# Side-chain replacements in an antibody against a PIN-family toxin

A binder at this site on the PIN-family toxin of a Prevotellaceae toxin-antitoxin system faces a mixed chemical problem. The helices expose aromatic rings, which favor burial, beside acidic and basic side chains, which are costly to remove from water.

Target sequence: MKLFLDTNVLIDFILERPQFYNAAAMIVSYAFEKKVSICVSSLSLVTANFICIERCSMPIDVFRRKIDFLRNFMEVCSVDSSDIYHSYDLEWKDFEDGVQYYSAIRSGADYLVTRNAKDFEKSDIEVVSTDEACALL

Starting antibody Fv: VH: QVQLVQSGAEVKKPGSSVKVSCKASGYTFTDYQISWVRQAPGQGLEWIGGIIPMYDIPNYNAKFQGRVTITVDKSTTTAYMELSSLRSEDTAVYFCARLLYKKNKRGLDVWGQGTTVTVSS VL: DIQMTQSPSSLSASVGDRVTITCKASQSIDNDLAWYQQKPGKAPKFLIYAAGSRGSGVPDRFSGSGSGTDFTLTISSLQPEDFATYFCQQSLYDPWTFGQGTKLEIK

The two are predicted to dock like this:
């Protein structure tokens, strides 16, 4: 089973955000133990770097150690120009959600994991919350 | 130099508990899982479980589920393994070991010296 | 649980000999296999992970190979310090399991 994590799920884990962290941490723990596969888009890493360091003032060395931990078992999926053009055609409110959606499909993930499943109304991939993803483990 | 130093030998009665410590030094403690492995006299090695100190997330061999608790103290860079309801077959040397995890591949690259636990009446 | 079966259980050899120890998994473990050396009264010492990747400071006379279910550890020219017990270990599936060990003795 392969889970694509949206940017917010990745950030929730890194920042240990209350109410969201426990589910994200369970998913990461199962991936660490090779019970599931997880992936994120390359765009998600750029966004996480900006949000965690610039917006949330996480020390750079702390952020880098967390990424160094994850990159031993977490896949990073490319974002292709086709993902961008298809996202424009979707006309979703959040353009980045469209890019992640098409990146998740091209990655071959079984599920797209997000806090906001309703933002992915038109989905050719099964979209689940972090709590719903934990129930699949 | 990376080092794991364990607490000393213990003699215990059946039905009691033991708590073994594993002090880590020479590396960033929170970056590596600590695993626990035991070896009964003249026997092979048996994985008990491990813990990821950064997230305080334990994983147990189902054989020991309900009797084992693995914890960490980040401030002292020390891992602990507590085994309860001891029986004579729990007599073994208990090792802690650090998990090397590179490019999705794993190995126990640094081991503690071992702690002998003897369970006898 | 994945059963790890080592062969032989023991063998005798002389300094300078080439030695091969085998490890068989009860189902495919890809190349998620490690090898350890243990001397009496000592902790295991890390040799190899990923079936063939040597640990830091491990002499190049130690080599590992295999994938799937069949794995080998080869010592190309035995040294006096190599007389020990050797264990394989799989780390793909919970619980992680070890082979029963192969004791390498001096002839």

Numbering runs sequentially along each chain and follows no antibody scheme. All structures and effects on binding are computed estimates that have not been tested experimentally. Each step is compared with the template, the best design up to that point.

## CDR-H3 and its neighbors around target Phe32

In step 1, heavy-chain R106N is predicted to render the antibody far less potent at binding the target. The CDR-H3 arginine hydrogen-bonds to the backbone of target Phe32, forms a salt bridge with Glu33 and lies against Lys34 despite their like charges. The variant has no reliable modeled position, but the short, neutral asparagine presumably cannot sustain this network.

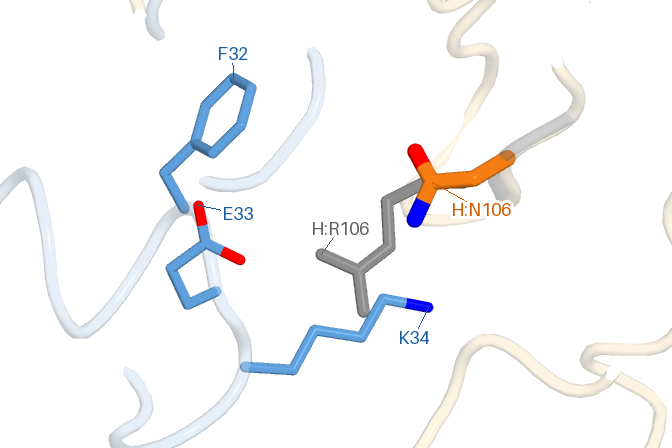
Heavy-chain R106N, overlaid on the template's pose near target Phe32, Glu33 and Lys34, with the old side chain gray, the new one orange and target residues blue. In every panel, a dashed line is a polar contact in that particular model; only those that persist from model to model count as bonds in the text.

Relative to the template, heavy-chain L99I is expected to bind far worse. Leu99 in CDR-H3 rests on target Phe32, and the isoleucine variant cannot be placed with confidence. Since the two side chains are equal in size and both nonpolar, the result suggests that branching next to the backbone spoils the fit.

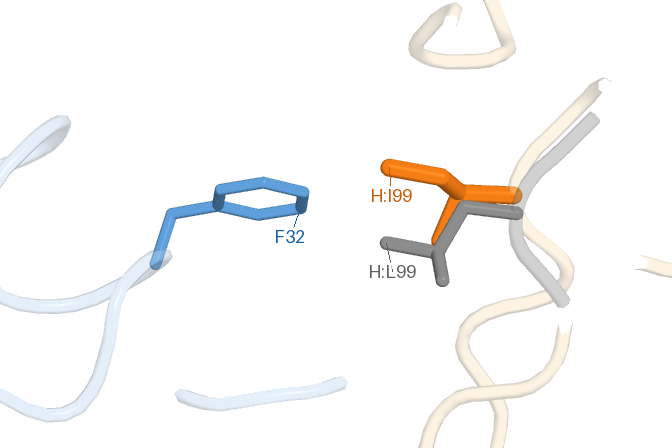
Heavy-chain L99I beside target Phe32.

Against the template, the variant with heavy-chain N59D and Y101F loses heavily on predicted affinity. Asn59 in CDR-H2 hydrogen-bonds to target Glu33, while Tyr101 in CDR-H3 bonds to the target's Phe32 backbone and nestles among Phe32, Lys34, Asn72 and Phe73. The variant's contacts are uncertain. Aspartate could repel Glu33 and phenylalanine lacks the bonding hydroxyl, so either replacement may be responsible.

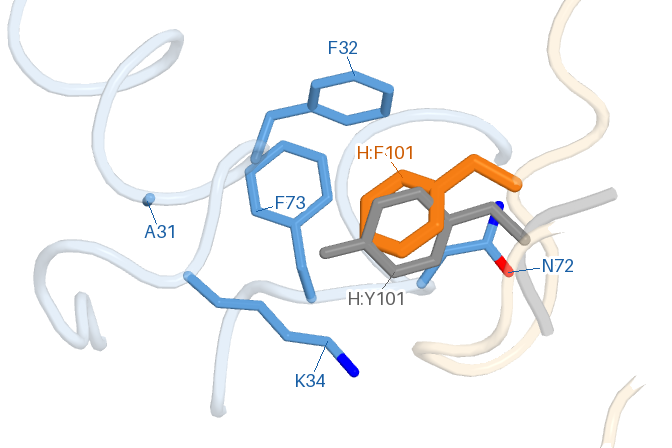
Heavy-chain Y101F among target Ala31, Phe32, Lys34, Asn72 and Phe73.

The heavy-chain L99P variant, set against the template, is modeled as a much weaker binder. No dependable complex emerges. Proline probably gives up leucine's fit against target Phe32, and its constrained backbone may also distort the base of CDR-H3.

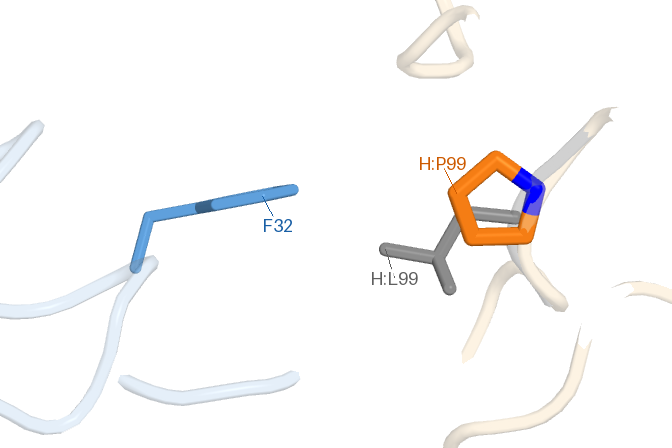
Heavy-chain L99P, overlaid on the template's pose beside target Phe32.

## CDR-H1 opposite target Glu33

Heavy-chain Q33K is predicted to make the antibody far more potent at binding, and the variant becomes the template. Glutamine lies against target Phe32 and hydrogen-bonds to Glu33. Lysine keeps the ring contact and forms a salt bridge with Glu33, so its hydrocarbon stem and charged tip appear to suit both neighbors. Elsewhere, heavy-chain Met54 gains contacts with target Phe13 and Tyr21, and heavy-chain Tyr55 with target Ala25, while heavy-chain Asn59 stops packing against Glu33.

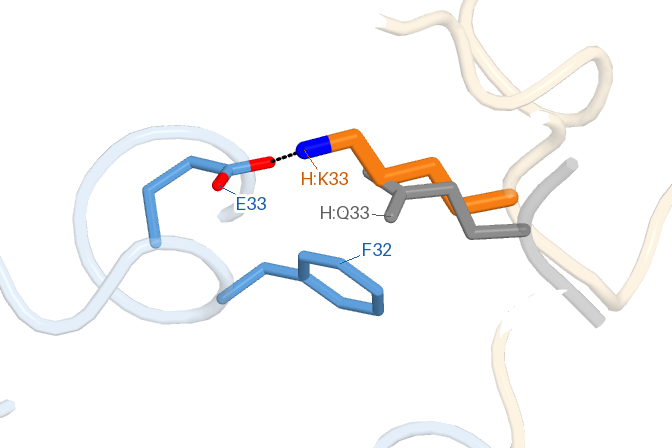
Heavy-chain Q33K beside target Phe32 and Glu33.

Compared with this template, heavy-chain K33V is expected to bind far worse. Valine is short and uncharged, so it cannot reproduce the salt bridge to target Glu33 and may also fall short of Phe32. This is a chemical inference, because the variant's binding geometry is unresolved.

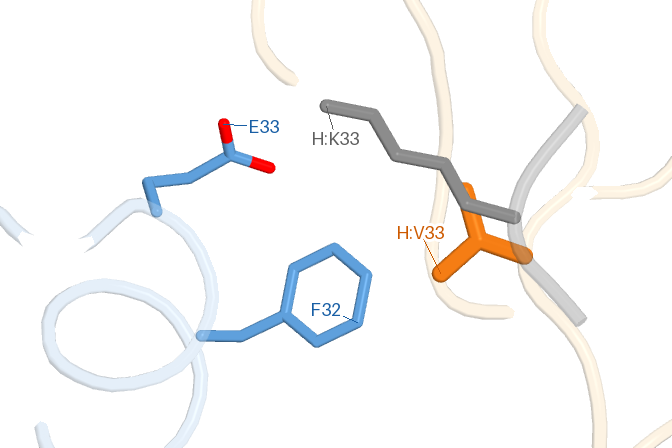
Heavy-chain K33V beside target Phe32 and Glu33.

## The helical face and its margins

The variant combining heavy-chain Y55E with light-chain D94L loses by a wide margin on computed affinity. Tyr55 in CDR-H2 covers target Phe13, Ala25, Ser29 and Phe69, while Asp94 in CDR-L3 forms a salt bridge with target Lys35, close to the like-charged Glu33. The variant yields no trustworthy pose. Placing a charge on a largely nonpolar patch and removing the salt bridge could each contribute.

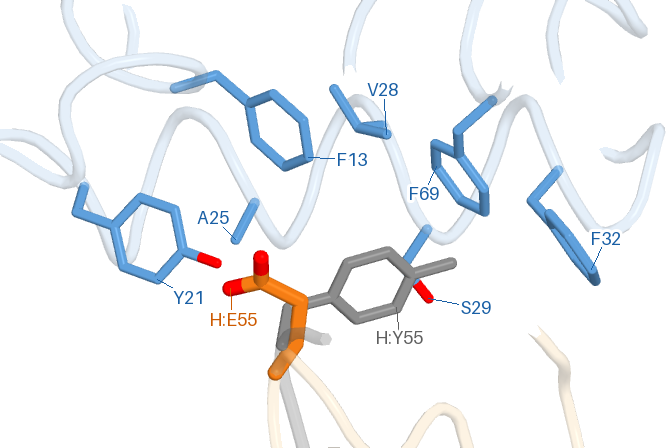
Heavy-chain Y55E, overlaid on the template's pose near target Phe13, Ala25, Ser29 and Phe69.

The heavy-chain K102Q variant is predicted to be a roughly equivalent binder, so the template stays. Lysine and glutamine both only graze target Asn72, which suggests that the charge at this CDR-H3 position adds little.

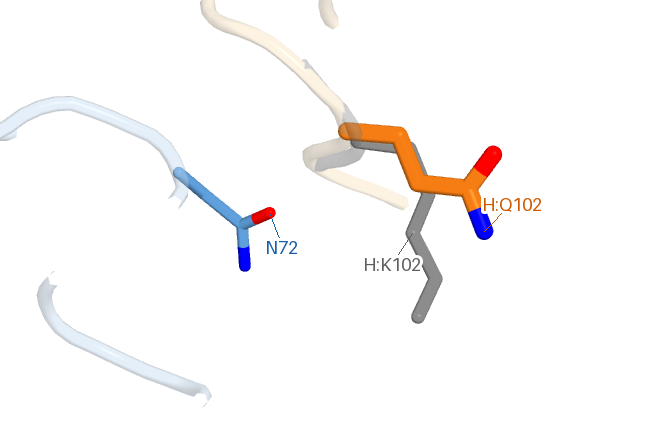
Heavy-chain K102Q near target Asn72.

Together, heavy-chain T28V and D31N render the antibody more potent in modeled binding, and both CDR-H1 replacements are carried forward. Valine leans on target Arg65 as threonine does. Asparagine exchanges aspartate's salt bridge with Arg65 for a hydrogen bond to its backbone and contact with target Phe69. Heavy-chain Met54 trades target Phe13 for Lys66, heavy-chain Tyr55 reaches target Val28, and heavy-chain Asn59 loses its bond to Glu33. A neutral amide may sit more comfortably beside an aromatic ring, but neither replacement can be credited alone.

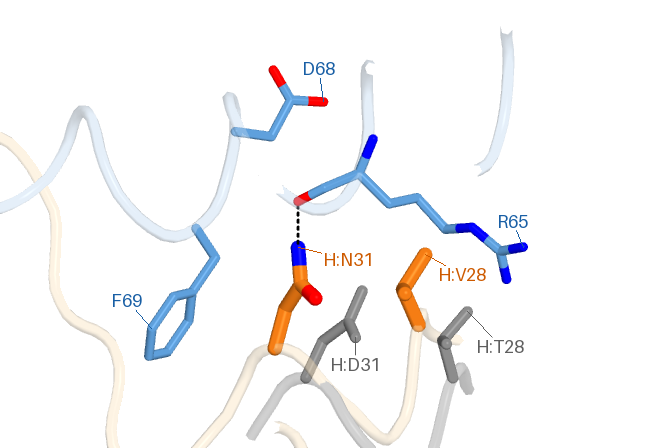
Heavy-chain T28V and D31N near target Arg65, Asp68 and Phe69.

## CDR-H3 and CDR-H2, from target Lys34 to Phe69

Relative to the template, heavy-chain R106D is expected to bind about equally and is not kept. Arginine here still bonds to the target's Phe32 backbone and touches Lys34, but no longer pairs with Glu33. Aspartate replaces those contacts with a salt bridge to Lys34, which also gains a hydrogen bond from the light-chain Ser91 backbone and loses contact with light-chain Leu92. The gains and losses seem to cancel.

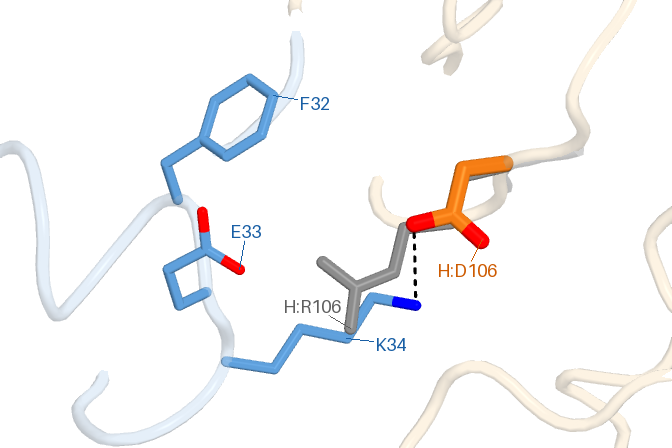
Heavy-chain R106D near target Phe32, Glu33 and Lys34.

Against the template, the variant with heavy-chain N31Q and Y55F loses on predicted affinity. Glutamine keeps asparagine's contacts and adds packing against target Arg65, while phenylalanine touches the same residues as tyrosine, so the local contacts do not explain the decline. Heavy-chain Ile52, Met54 and Ile57 do lose contact with target Phe69, Lys66 and Ala25, respectively, suggesting that CDR-H2 sits less closely.

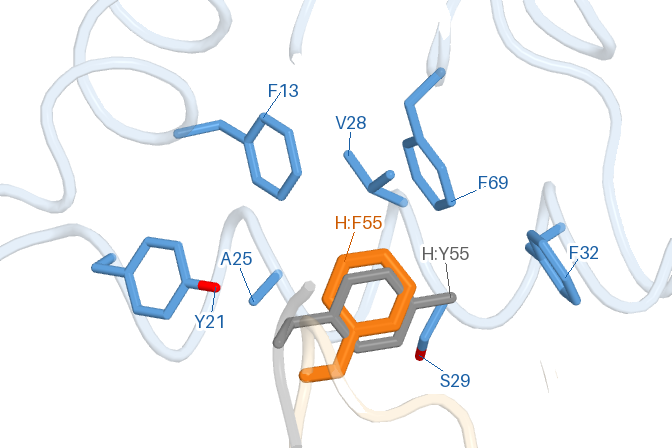
Heavy-chain Y55F near target Phe13, Val28, Ser29 and Phe69.

The variant with heavy-chain Y55I and R106N is computed to be about as strong a binder as the template, which is retained. Isoleucine keeps target Phe13 and Ser29 but misses Val28 and Phe69, and asparagine merely brushes Lys34. Heavy-chain Tyr101 shifts its packing from target Lys34 to Asn72. The contrast with step 1 may arise because heavy-chain Lys33 now pairs with target Glu33, although the other replacements could also contribute.

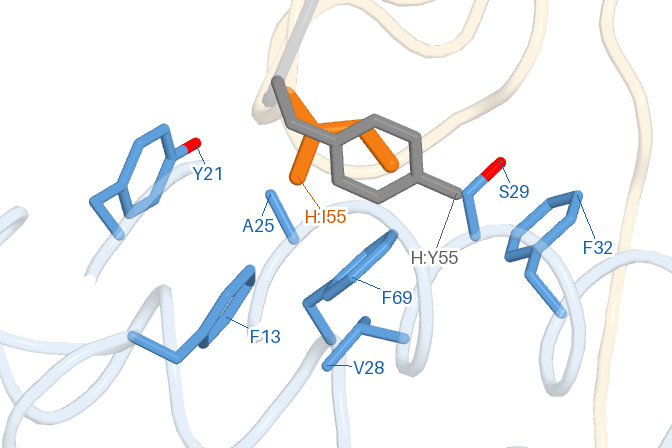
Heavy-chain Y55I near target Phe13, Val28, Ser29 and Phe69.

Heavy-chain N59Y is predicted to leave the antibody far less potent at binding. Asparagine makes only marginal contact with target Glu33, yet the tyrosine variant finds no convincing placement. The old contact does not account for this, and there may simply be too little room for a ring.

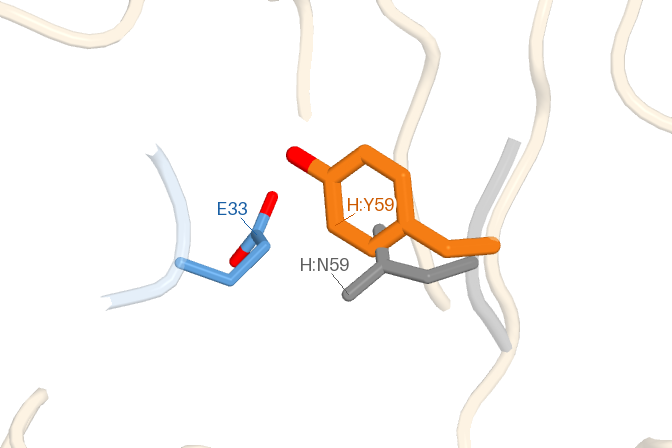
Heavy-chain N59Y, overlaid on the template's pose near target Glu33.

Relative to the template, heavy-chain Y55L is expected to bind better and is carried forward. Leucine preserves tyrosine's contacts with target Phe13, Val28, Ser29 and Phe69, and heavy-chain Ile57 gains contact with Ser29. The smaller nonpolar side chain may cover the patch while letting the loop settle closer.

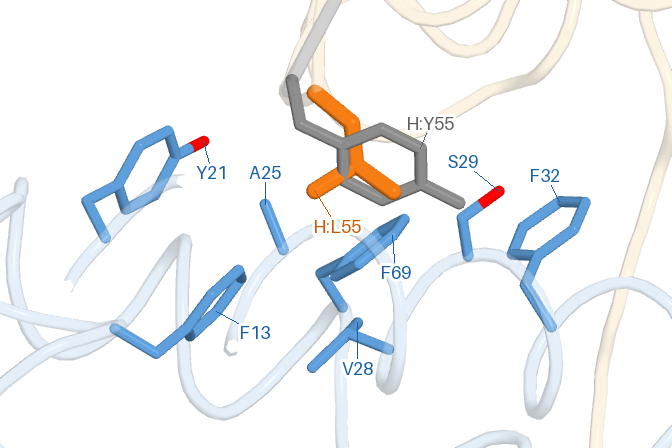
Heavy-chain Y55L near target Phe13, Val28, Ser29 and Phe69.

Against this template, the variant with heavy-chain I52D and L55F loses heavily on modeled affinity. Heavy-chain Ile52 spans target Phe32 and Phe69, next to the patch that Leu55 covers. The new contacts cannot be assigned reliably. Burying a carboxylate against aromatic rings is a plausible cause, though the bulkier phenylalanine may share the cost.

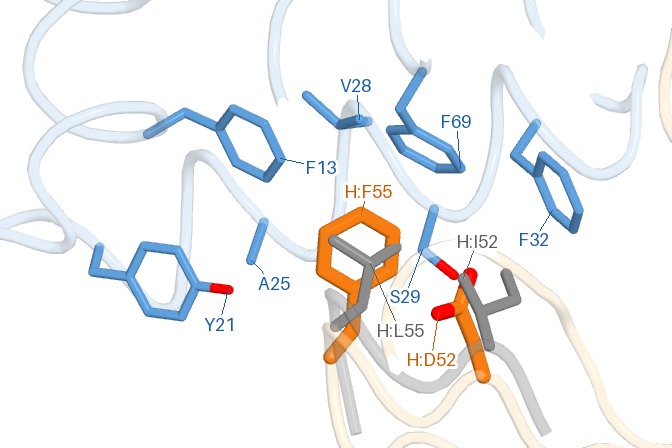
Heavy-chain I52D and L55F near target Phe13, Val28, Phe32 and Phe69.

The variant with heavy-chain K103D and R106Y, set against the template, is predicted to be a weaker binder. Lysine's faint contact with target Asn72 disappears, while tyrosine keeps arginine's bond to the Phe32 backbone and lies against Phe32 and Lys34. Heavy-chain Tyr101 loses its hydrogen bonds to target Phe32 and Asn72, heavy-chain Asn104 loses its bond to Asn72, and heavy-chain Lys105 approaches the like-charged Lys34. The pair therefore appears to unsettle the rest of CDR-H3.

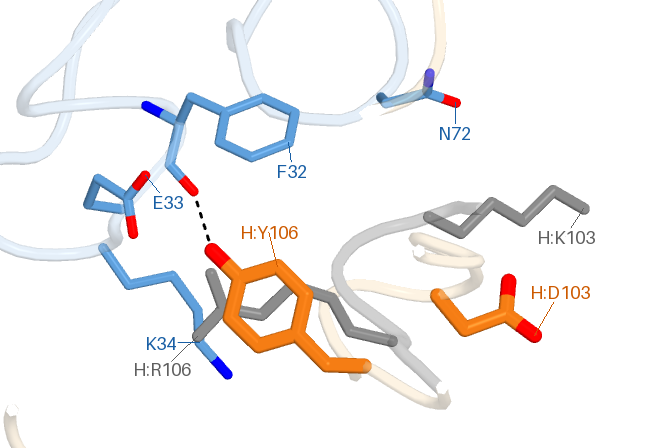
Heavy-chain K103D and R106Y near target Phe32, Glu33, Lys34 and Asn72.

## The interface as a whole

The best design carries heavy-chain T28V, D31N, Q33K and Y55L. Its interface is modeled with confidence, and it is predicted to bind far better than the starting antibody.

Final sequence: VH: QVQLVQSGAEVKKPGSSVKVSCKASGYVFTNYKISWVRQAPGQGLEWIGGIIPMLDIPNYNAKFQGRVTITVDKSTTTAYMELSSLRSEDTAVYFCARLLYKKNKRGLDVWGQGTTVTVSS VL: DIQMTQSPSSLSASVGDRVTITCKASQSIDNDLAWYQQKPGKAPKFLIYAAGSRGSGVPDRFSGSGSGTDFTLTISSLQPEDFATYFCQQSLYDPWTFGQGTKLEIK

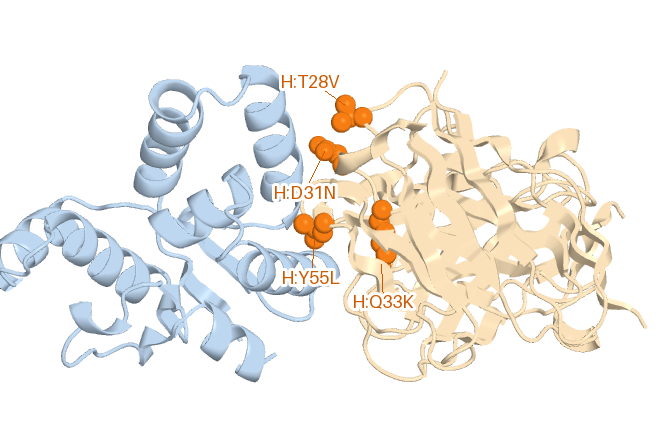
The whole final complex, with the target pale blue, the antibody pale orange and side chains that differ from the start shown as orange spheres.

The predictions favor nonpolar cover for the target's aromatic rings, bordered by complementary charges. The clearest heavy-chain preferences are lysine at 33 for target Glu33, leucine at 99 for Phe32, and leucine at 55 for the patch around Phe13 and Phe69. Heavy-chain Ile52, the hydrogen-bonding Tyr101, and Val28 with Asn31 are supported only by paired replacements. Light-chain Asp32 and Asp94 supply modeled salt bridges to target Lys34 and Lys35.

Heavy-chain position 102 tolerates glutamine, and 106 tolerates aspartate in a template where lysine already pairs with Glu33. The predictions disfavor a differently shaped side chain at heavy-chain 99, a bulky ring at 59, and leaving target Glu33 without a positive partner. With less certainty, they also argue against acidic side chains at heavy-chain 52 and 55 and against disturbing the hydrogen bonds from CDR-H3 to target Phe32 and Asn72.